# Editing a three-helix minibinder against a bacterial carrier protein

The target is the D-alanyl carrier protein from *Bacillus licheniformis*, a small helical protein that carries D-alanine for cell-wall modification. The sequence used may be one domain of it.

Target sequence: MDFNQEVLSVLAEVCQDDIVKENPDIDIFEEGILDSFGTVELLLAFESHFNITVPITEFDRDAWNTPNQIIKQLNELR

The binder is an 85-residue minibinder.

Starting design: SLIPFDFKNVNPDSVKRVLDEYAKKIEEAAGDYERVMLIVRDLVKLRERILEEAKKRNPELGEEIKRAIGEGRKKLSEIVDRILQ

The two are predicted to dock like this:
């Protein structure tokens, strides 16, 4: 499974919703799929699964708001 | 962990109690963003340990613990949303 597919799997697990795989341009915050607690869980999952640390202060809802943008951001950090 | 958990007593009630303790610590840390993040990080790590131990013991206990974690998550989400807004 490639990295982008792994990111989608982690997102779907944290969000408890496979829509992130089916529509990777969905805005997960505007659609209510991920909240503040879920965001913390997601960043911790990125650290656990990918060894990538994203400080919550760098998590910009406008730049990290879709699965595809999250994938882009994580690829730039790896 | 910031809140000790008795791994001799892995059951839904003990999980609910420890999650309530974390909720209390998070509320007490309101206004201290870094402190809240440390508490949540510790909670997530402990939660993972508890679920893994439950699964090792038997699949039915694993499912019971998973459900208790899910129920506790809803309350925690409400608290964190209030605090981080």
């Amino acid at each position: 499974m490639d990295f982008n597919q792994e990111v989608l799997s982690v997102l779907a697990e944290v969000c408890q919703d496979d829509i992130v795989k089916e529509n990777p341009d969905i805005d997960i915050f505007e659609e209510g799929i991920l909240d503040s607690f879920g965001t913390v869980e997601l960043l911790l999952a990125f650290e656990s699964h990918f060894n990538i640390t994203v400080p919550i202060t760098e998590f910009d809802r406008d730049a990290w708001n879709t699965p595809n943008q999250i994938i882009k951001q994580l690829n730039e950090l790896r | 962990s910031l809140i000790p958990f008795d791994f001799k007593n892995v059951n839904p009630d003990s999980v609910k109690r420890v999650l309530d303790e974390y909720a209390k610590k998070i509320e007490e840390a309101a206004g201290d963003y870094e402190r809240v993040m440390l508490i949540v990080r510790d909670l997530v790590k402990l939660r993972e340990r508890i679920l893994e131990e439950a699964k090792k013991r038997n699949p039915e206990l694993g499912e019971e613990i998973k459900r208790a974690i899910g129920e506790g998550r809803k309350k925690l989400s409400e608290i964190v949303d209030r605090i981080l807004q």

Every structure and every outcome below was computed; a change in binding here is a model's forecast, not a laboratory result.

In the starting model, the binder lay against the target with its second and third helices. From helix 2, Y33 and M37 touched the target's I56, M37 and V40 met its V40, and V40 and L43 met its F37. R41 and V44 lay on the target's L44, while R47 paired with its E41. From helix 3, R73, L76 and V80 gathered around the target's F37, with R73 also bridging to E41. D81 hydrogen-bonded to S36 but sat near D35, a like charge. The site is thus a greasy surface edged with acids.

Each variant was built on the best design so far, called the baseline, and compared with it.

1. The first edit was L76V, in helix 3. L76 rested on the target's F37. For the L76V variant, predicted binding probably persisted unchanged, and the baseline stayed. V76 still touched F37, and neighboring S77 now reached it too. Valine is smaller but equally nonpolar, which may be why little was lost.

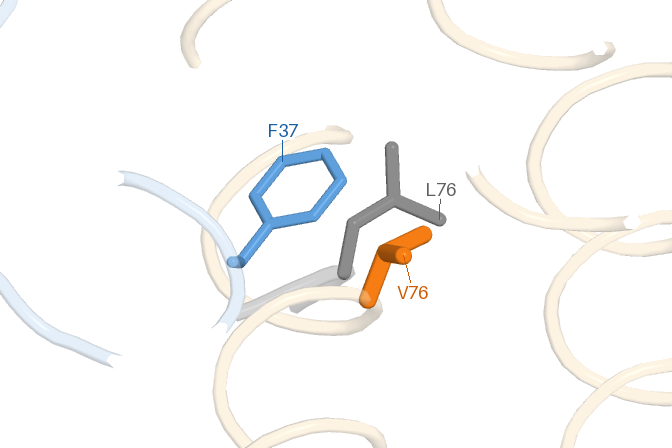
Close-up of L76V beside the target's F37, with the old side chain gray, the new one orange and the target blue. Only one of the repeated predictions is pictured each time, with dashes for its possible hydrogen bonds; the text follows the consensus of the predictions, so the two can differ.

2. Next came V44I, in helix 2, where V44 touched the target's L44. The V44I form of the binder was predicted to grip the target just as tightly, so the baseline stayed. I44 spread over the target's F37, V40, E41 and L44. The wider contact brought no predicted gain, and the contacts do not say why.

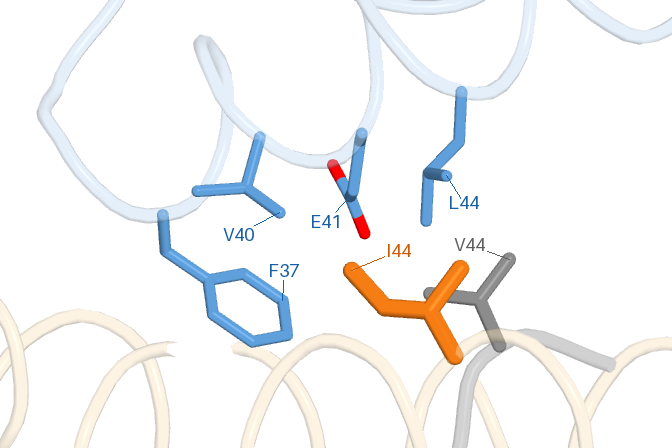
Close-up of V44I with the target's F37, V40, E41 and L44.

3. R47K swapped one positive side chain for another in helix 2, where R47 held a salt bridge to the target's E41. By prediction, R47K seemed to leave affinity intact, and the baseline was kept. K47 preserved the bridge, likely because the charge was preserved. Elsewhere, binder V80 lost its contacts with S36 and F37, at no visible net cost.

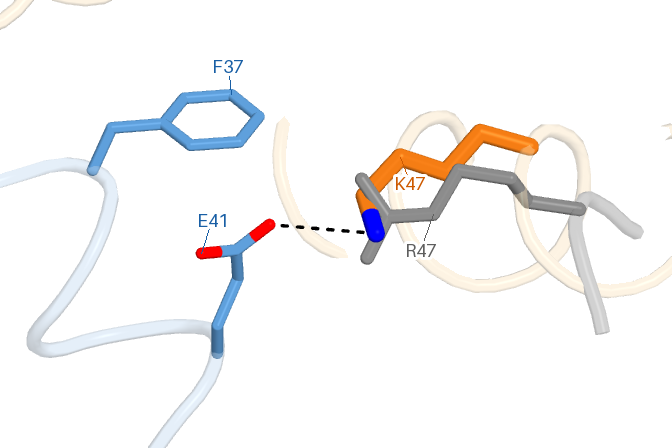
Close-up of R47K with the target's F37 and E41.

4. Four edits came together: R41I in helix 2, and R73N, L76N and V80I in helix 3. The old residues covered the target's L44 (R41), F37 (R73, L76 and V80) and S36 (V80), and R73 bridged to E41. In simulations of the complex, this variant bound less favorably than the baseline, which stayed in place. The model gave no trustworthy placement for the new side chains, so their contacts cannot be read. Losing two positive charges beside an acidic site may have hurt, but no single edit can be blamed.

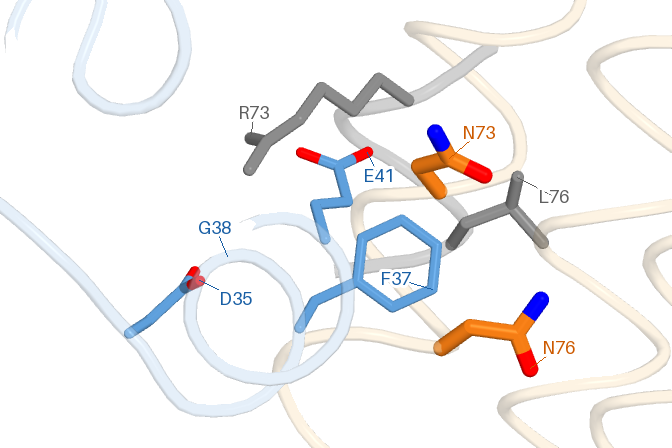
Close-up of R73N and L76N with the target's D35, F37, G38 and E41.

5. L84F lay near the end of helix 3, where L84 made only marginal contact with the target's S36. L84F in the binder was expected to raise affinity, and this variant became the new baseline. F84 reached the target's V40 and I56, and binder V40 gained a contact with L44. The larger aromatic ring probably covered nonpolar surface that leucine had left open.

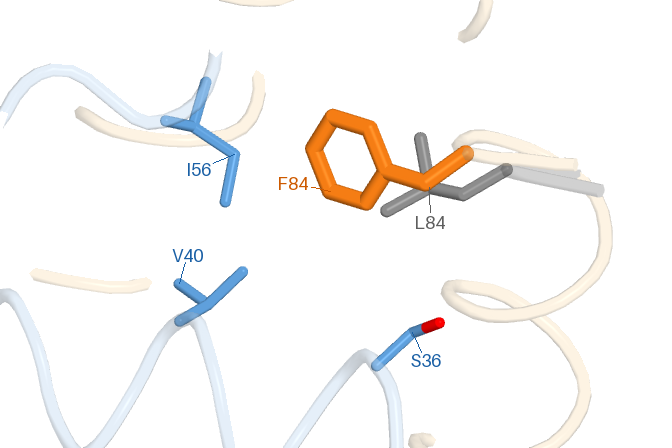
Close-up of L84F with the target's S36, V40 and I56.

6. L76I returned to the helix 3 position facing the target's F37. For this variant, predicted binding probably deteriorated, and the baseline stayed. I76 still touched F37, and Y33 even gained a contact with I56. The listed contacts therefore do not explain the drop.

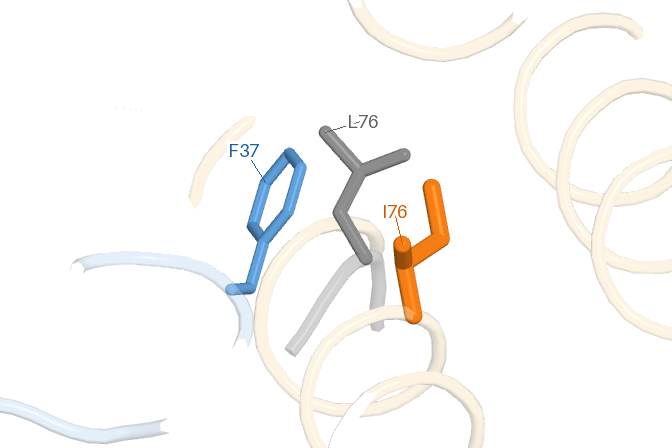
Close-up of L76I beside the target's F37.

7. R73K changed another positive residue in helix 3. In the current baseline, R73 bridged to both D35 and E41 of the target and lay against F37. The R73K form was predicted to grip the target less tightly, and it was not carried forward. K73 kept F37 and E41 but lost the bridge to D35. Giving up one of two acidic partners is a plausible cause.

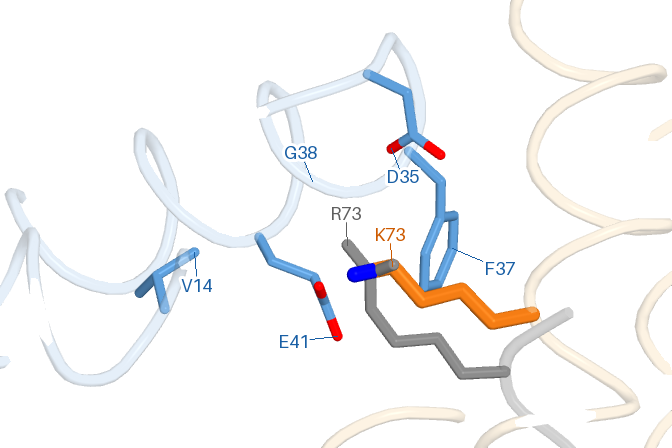
Close-up of R73K with the target's V14, D35, F37, G38 and E41.

8. L43A cut back a helix 2 side chain that rested on the target's F37. L43A seemed to diminish predicted affinity, and by a large margin, so the baseline stayed. The model could not place A43 with confidence. Alanine offers far less nonpolar surface, which probably left F37 poorly covered.

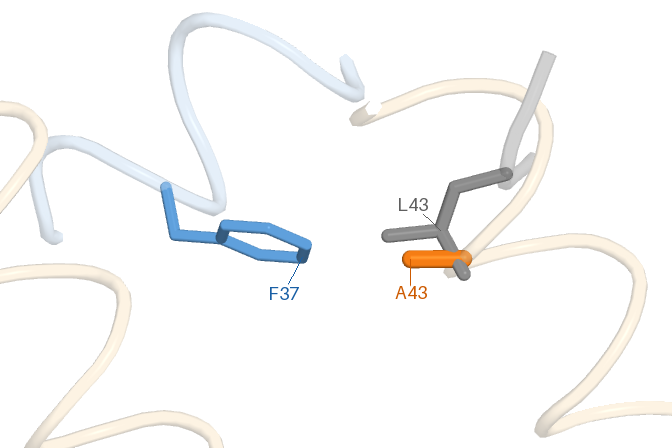
Close-up of L43A beside the target's F37.

9. N11S, M37R and E48D were made together. N11, in a loop, and E48, in helix 2, had no lasting contact with the target, while M37 in helix 2 touched V40 and L44. In simulations, this variant bound about as favorably as the baseline, which stayed. R37 kept L44 and gained a salt bridge to the target's E47, but R41 lost its own bridge to that same residue. That exchange may explain the even result.

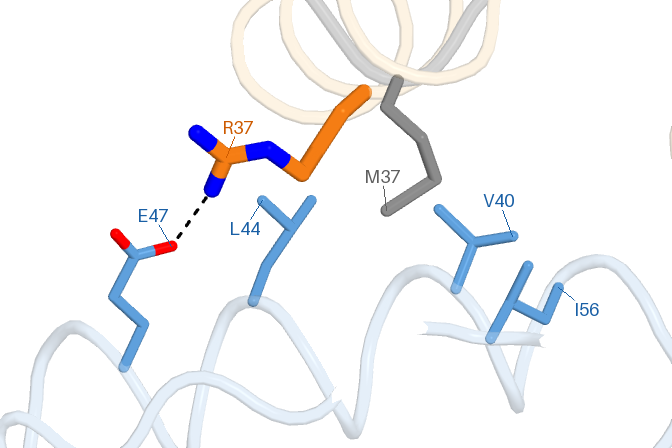
Close-up of M37R with the target's V40, L44, E47 and I56.

10. P12A in helix 1 was combined with Y33P and M37R in helix 2. P12 had no lasting target contact, Y33 only grazed I56 and T57, and M37 touched V40 and L44. Together, these edits were expected to raise affinity, and the variant became the new baseline. P33 settled against I56 and T57, while R37 bridged to E47 and its side chain hydrogen-bonded to the backbone of V54. Opposite charges probably favor R37 here, but the gain cannot be assigned to one edit.

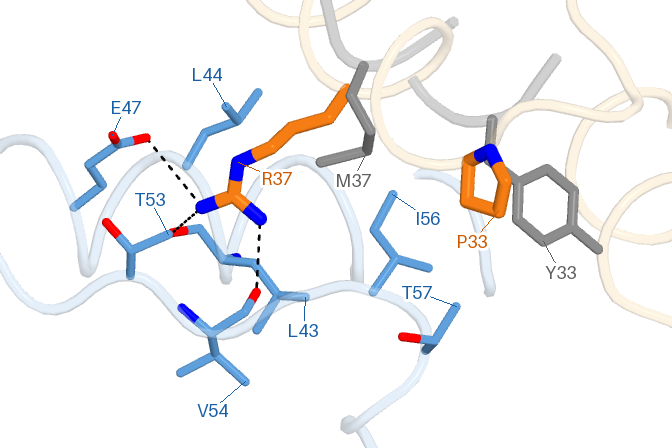
Close-up of M37R and Y33P with the target's L43, L44, E47, T53, V54, I56 and T57.

11. R41Y in helix 2 joined R73H, S77K and D81Q in helix 3. R41 had touched L44 and bridged to E47; R73 had bridged to D35 and E41 and touched F37; S77 had hydrogen-bonded to D35, and D81 to S36. For this variant, predicted binding probably deteriorated badly, and the baseline stayed. None of the new side chains had a reliable placement. Several polar and charged contacts were put at risk at once, so the cause cannot be narrowed further.

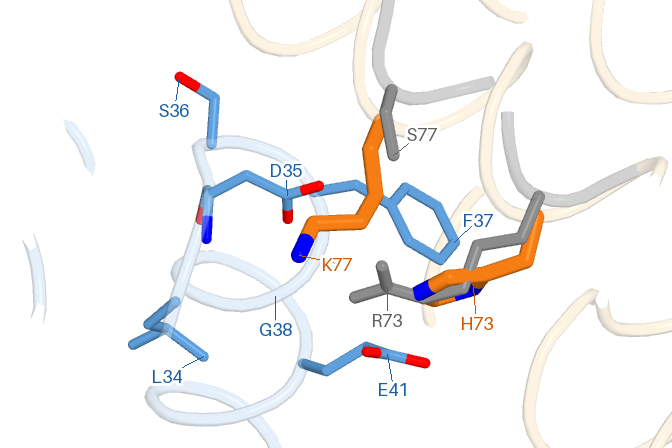
Close-up of R73H and S77K, laid onto the earlier design's pose, with the target's L34, D35, S36, F37, G38 and E41.

12. V80L enlarged a helix 3 side chain that touched the target's S36 and F37. The V80L form was predicted to grip the target more tightly, and it became the new baseline. L80 kept both contacts and added V40. S77 also gained contacts around D35, S36 and F37, while D81 lost a hydrogen bond to the S36 backbone. Leucine's extra length probably helped it cover more of the nonpolar surface.

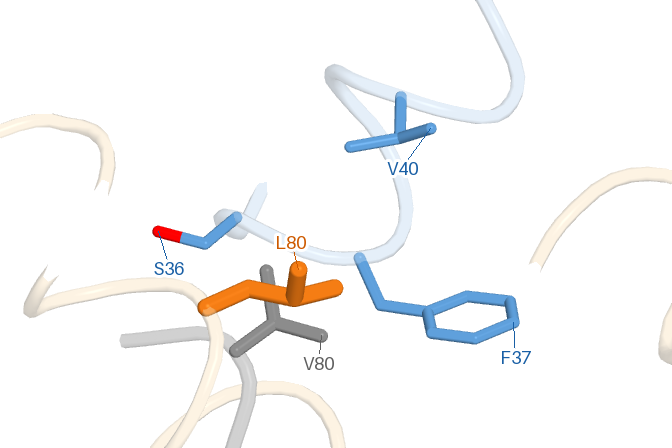
Close-up of V80L with the target's S36, F37 and V40.

13. L43A was tried again on this improved baseline, where L43 still rested on the target's F37. Once more it seemed to diminish predicted affinity, and the baseline stayed. A43 made no lasting contact with the target. L80 also lost V40, and F84 lost S36 and T39. The small side chain again probably left F37 undercovered.

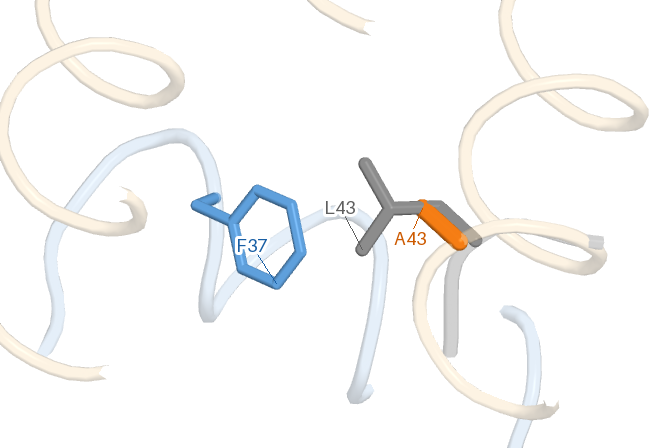
Close-up of L43A, on the later baseline, beside the target's F37.

14. R41Q in helix 2 came with S77K, L80I and I83V in helix 3. R41 held L44 and E47, S77 met D35 and the backbone of S36 and F37, L80 covered S36, F37 and V40, and I83 barely reached I56. In simulations, the variant bound far less favorably than the baseline, which was retained. Q41 kept L44 but lost the E47 bridge, as expected of an uncharged side chain. I80 lost V40, and L43 lost F37. These losses fit the result, but the edits were not separated.

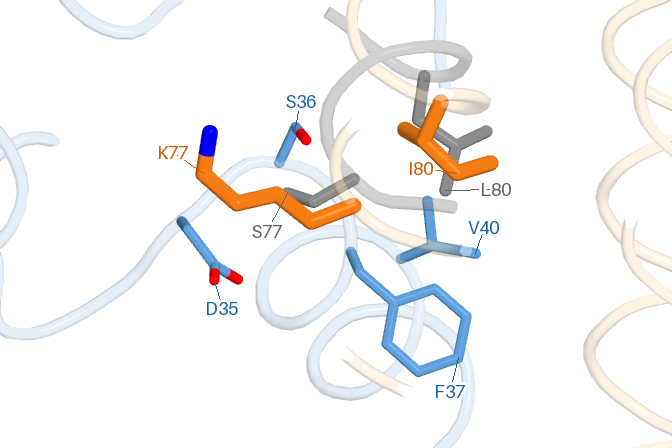
Close-up of S77K and L80I with the target's D35, S36, F37 and V40.

15. D20A changed a helix 1 residue with no lasting target contact. D20A was expected to leave affinity intact, and the baseline stayed. A20 made no lasting contact either, which fits a position away from the interface.

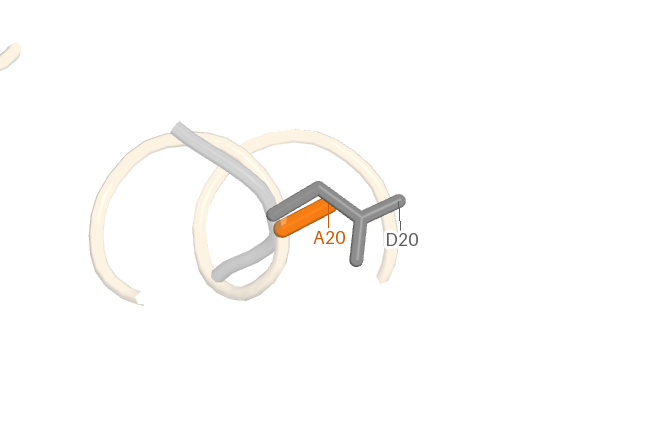
Close-up of D20A, with no target residue close enough to be drawn.

16. V40I and R41K in helix 2 were joined by R73M and F84W in helix 3. V40 touched F37, V40 and L44 of the target; R41 held L44 and E47; R73 held D35, E41 and F37; F84 covered S36, T39, V40, I56 and F59. For this variant, predicted binding probably persisted unchanged, and the baseline stayed. K41 lost its bridge to E47, and M73 lost both of its bridges, as an uncharged side chain must. W84 kept only V40 and I56. Some compensation among the edits is possible, but the contacts do not reveal it.

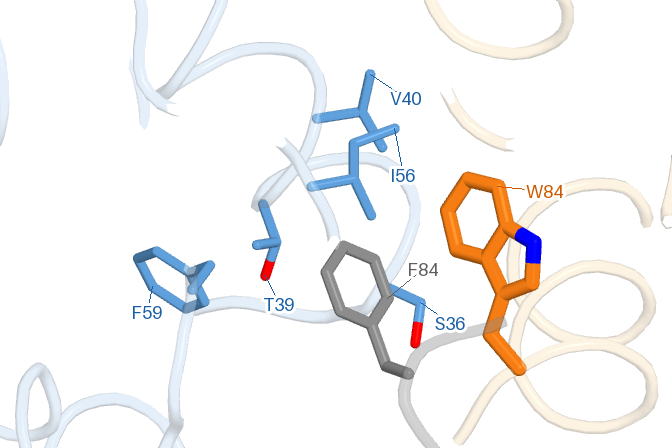
Close-up of F84W with the target's S36, T39, V40, I56 and F59.

17. V36I and L38R in helix 2 were combined with L76I in helix 3 and Q85N in the final loop. V36 barely reached I56, L76 touched F37, and L38 and Q85 had no lasting target contact. The combined form was predicted to grip the target more tightly, and it became the new baseline. N85 gained a hydrogen bond to S36, and I76 kept F37, while L80 and F84 lost some contacts. The polar N85 contact may have helped, but the gain belongs to the group.

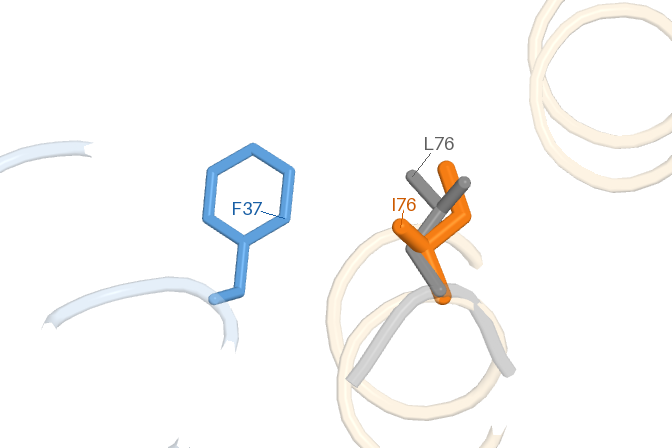
Close-up of L76I, on the later baseline, beside the target's F37.

18. S77I replaced a small polar residue in helix 3 that hydrogen-bonded to D35 and to the backbone of S36 and F37, and also touched F37. S77I seemed to leave predicted affinity intact, and the baseline stayed. I77 lay against D35, and its own backbone hydrogen-bonded to S36, but N85 lost its bond to S36. Added nonpolar contact may have offset the lost polar ones.

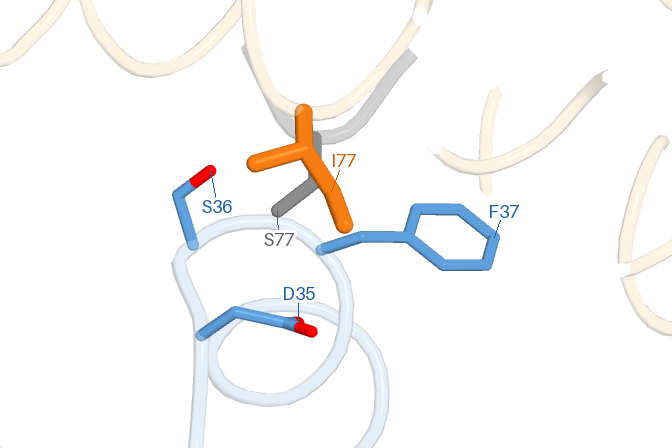
Close-up of S77I with the target's D35, S36 and F37.

19. R47V removed the helix 2 charge that bridged to the target's E41. In simulations, this variant bound as favorably as the baseline, which stayed. V47 made no lasting contact. R73 also bridges to E41 in the baseline, which may be why the loss of R47 cost little.

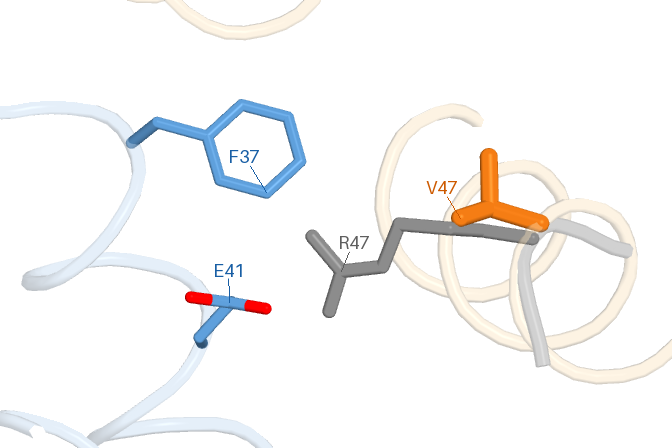
Close-up of R47V with the target's F37 and E41.

The overall best was the variant from paragraph 17, predicted to bind far better than the starting design.

Final design: SLIPFDFKNVNADSVKRVLDEYAKKIEEAAGDPERIRRIVRDLVKLRERILEEAKKRNPELGEEIKRAIGEGRKKISEILDRIFN

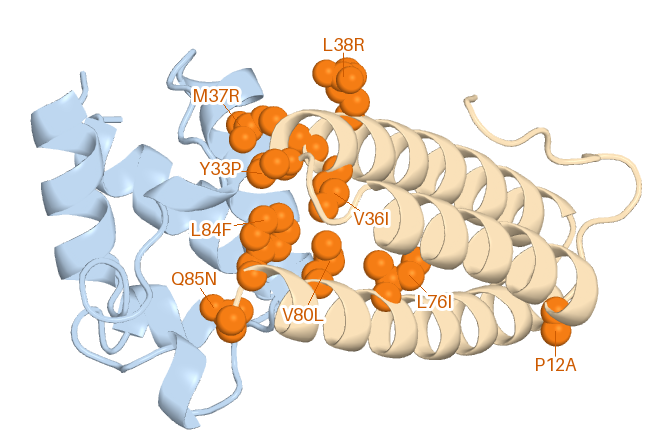
The whole final complex, with the target pale blue, the binder pale orange and the side chains changed from the start shown as orange spheres.

What does this target want from a binder? The predictions favor a nonpolar core around its F37, edged by positive charge. Binder L43 is the clearest case: cutting it to alanine was predicted to hurt on two different baselines, so a large nonpolar side chain belongs there. Position 80 favored leucine over valine, and isoleucine appeared there only in combinations that fared worse. Position 84 favored phenylalanine over leucine; tryptophan was neutral within a group.

The target's acids, D35, E41 and E47, suit arginine. At position 73, arginine was predicted to beat lysine, although methionine was tolerated in a group. R37 bridges to E47 and appeared in one neutral and one improved combination, so its support is suggestive. R41 also reaches E47, but its replacements were never tested alone. Position 47 is forgiving: both lysine and valine held level.

Position 76 depends on its surroundings. Valine was neutral and isoleucine alone was unfavorable, yet isoleucine was part of a later improved group. S77 tolerated isoleucine, while lysine there appeared only in combinations that fared much worse.

The predictions advise against shrinking L43, replacing R73 with lysine, or disturbing several contact residues at once. They also show that a longer contact list does not guarantee a better design.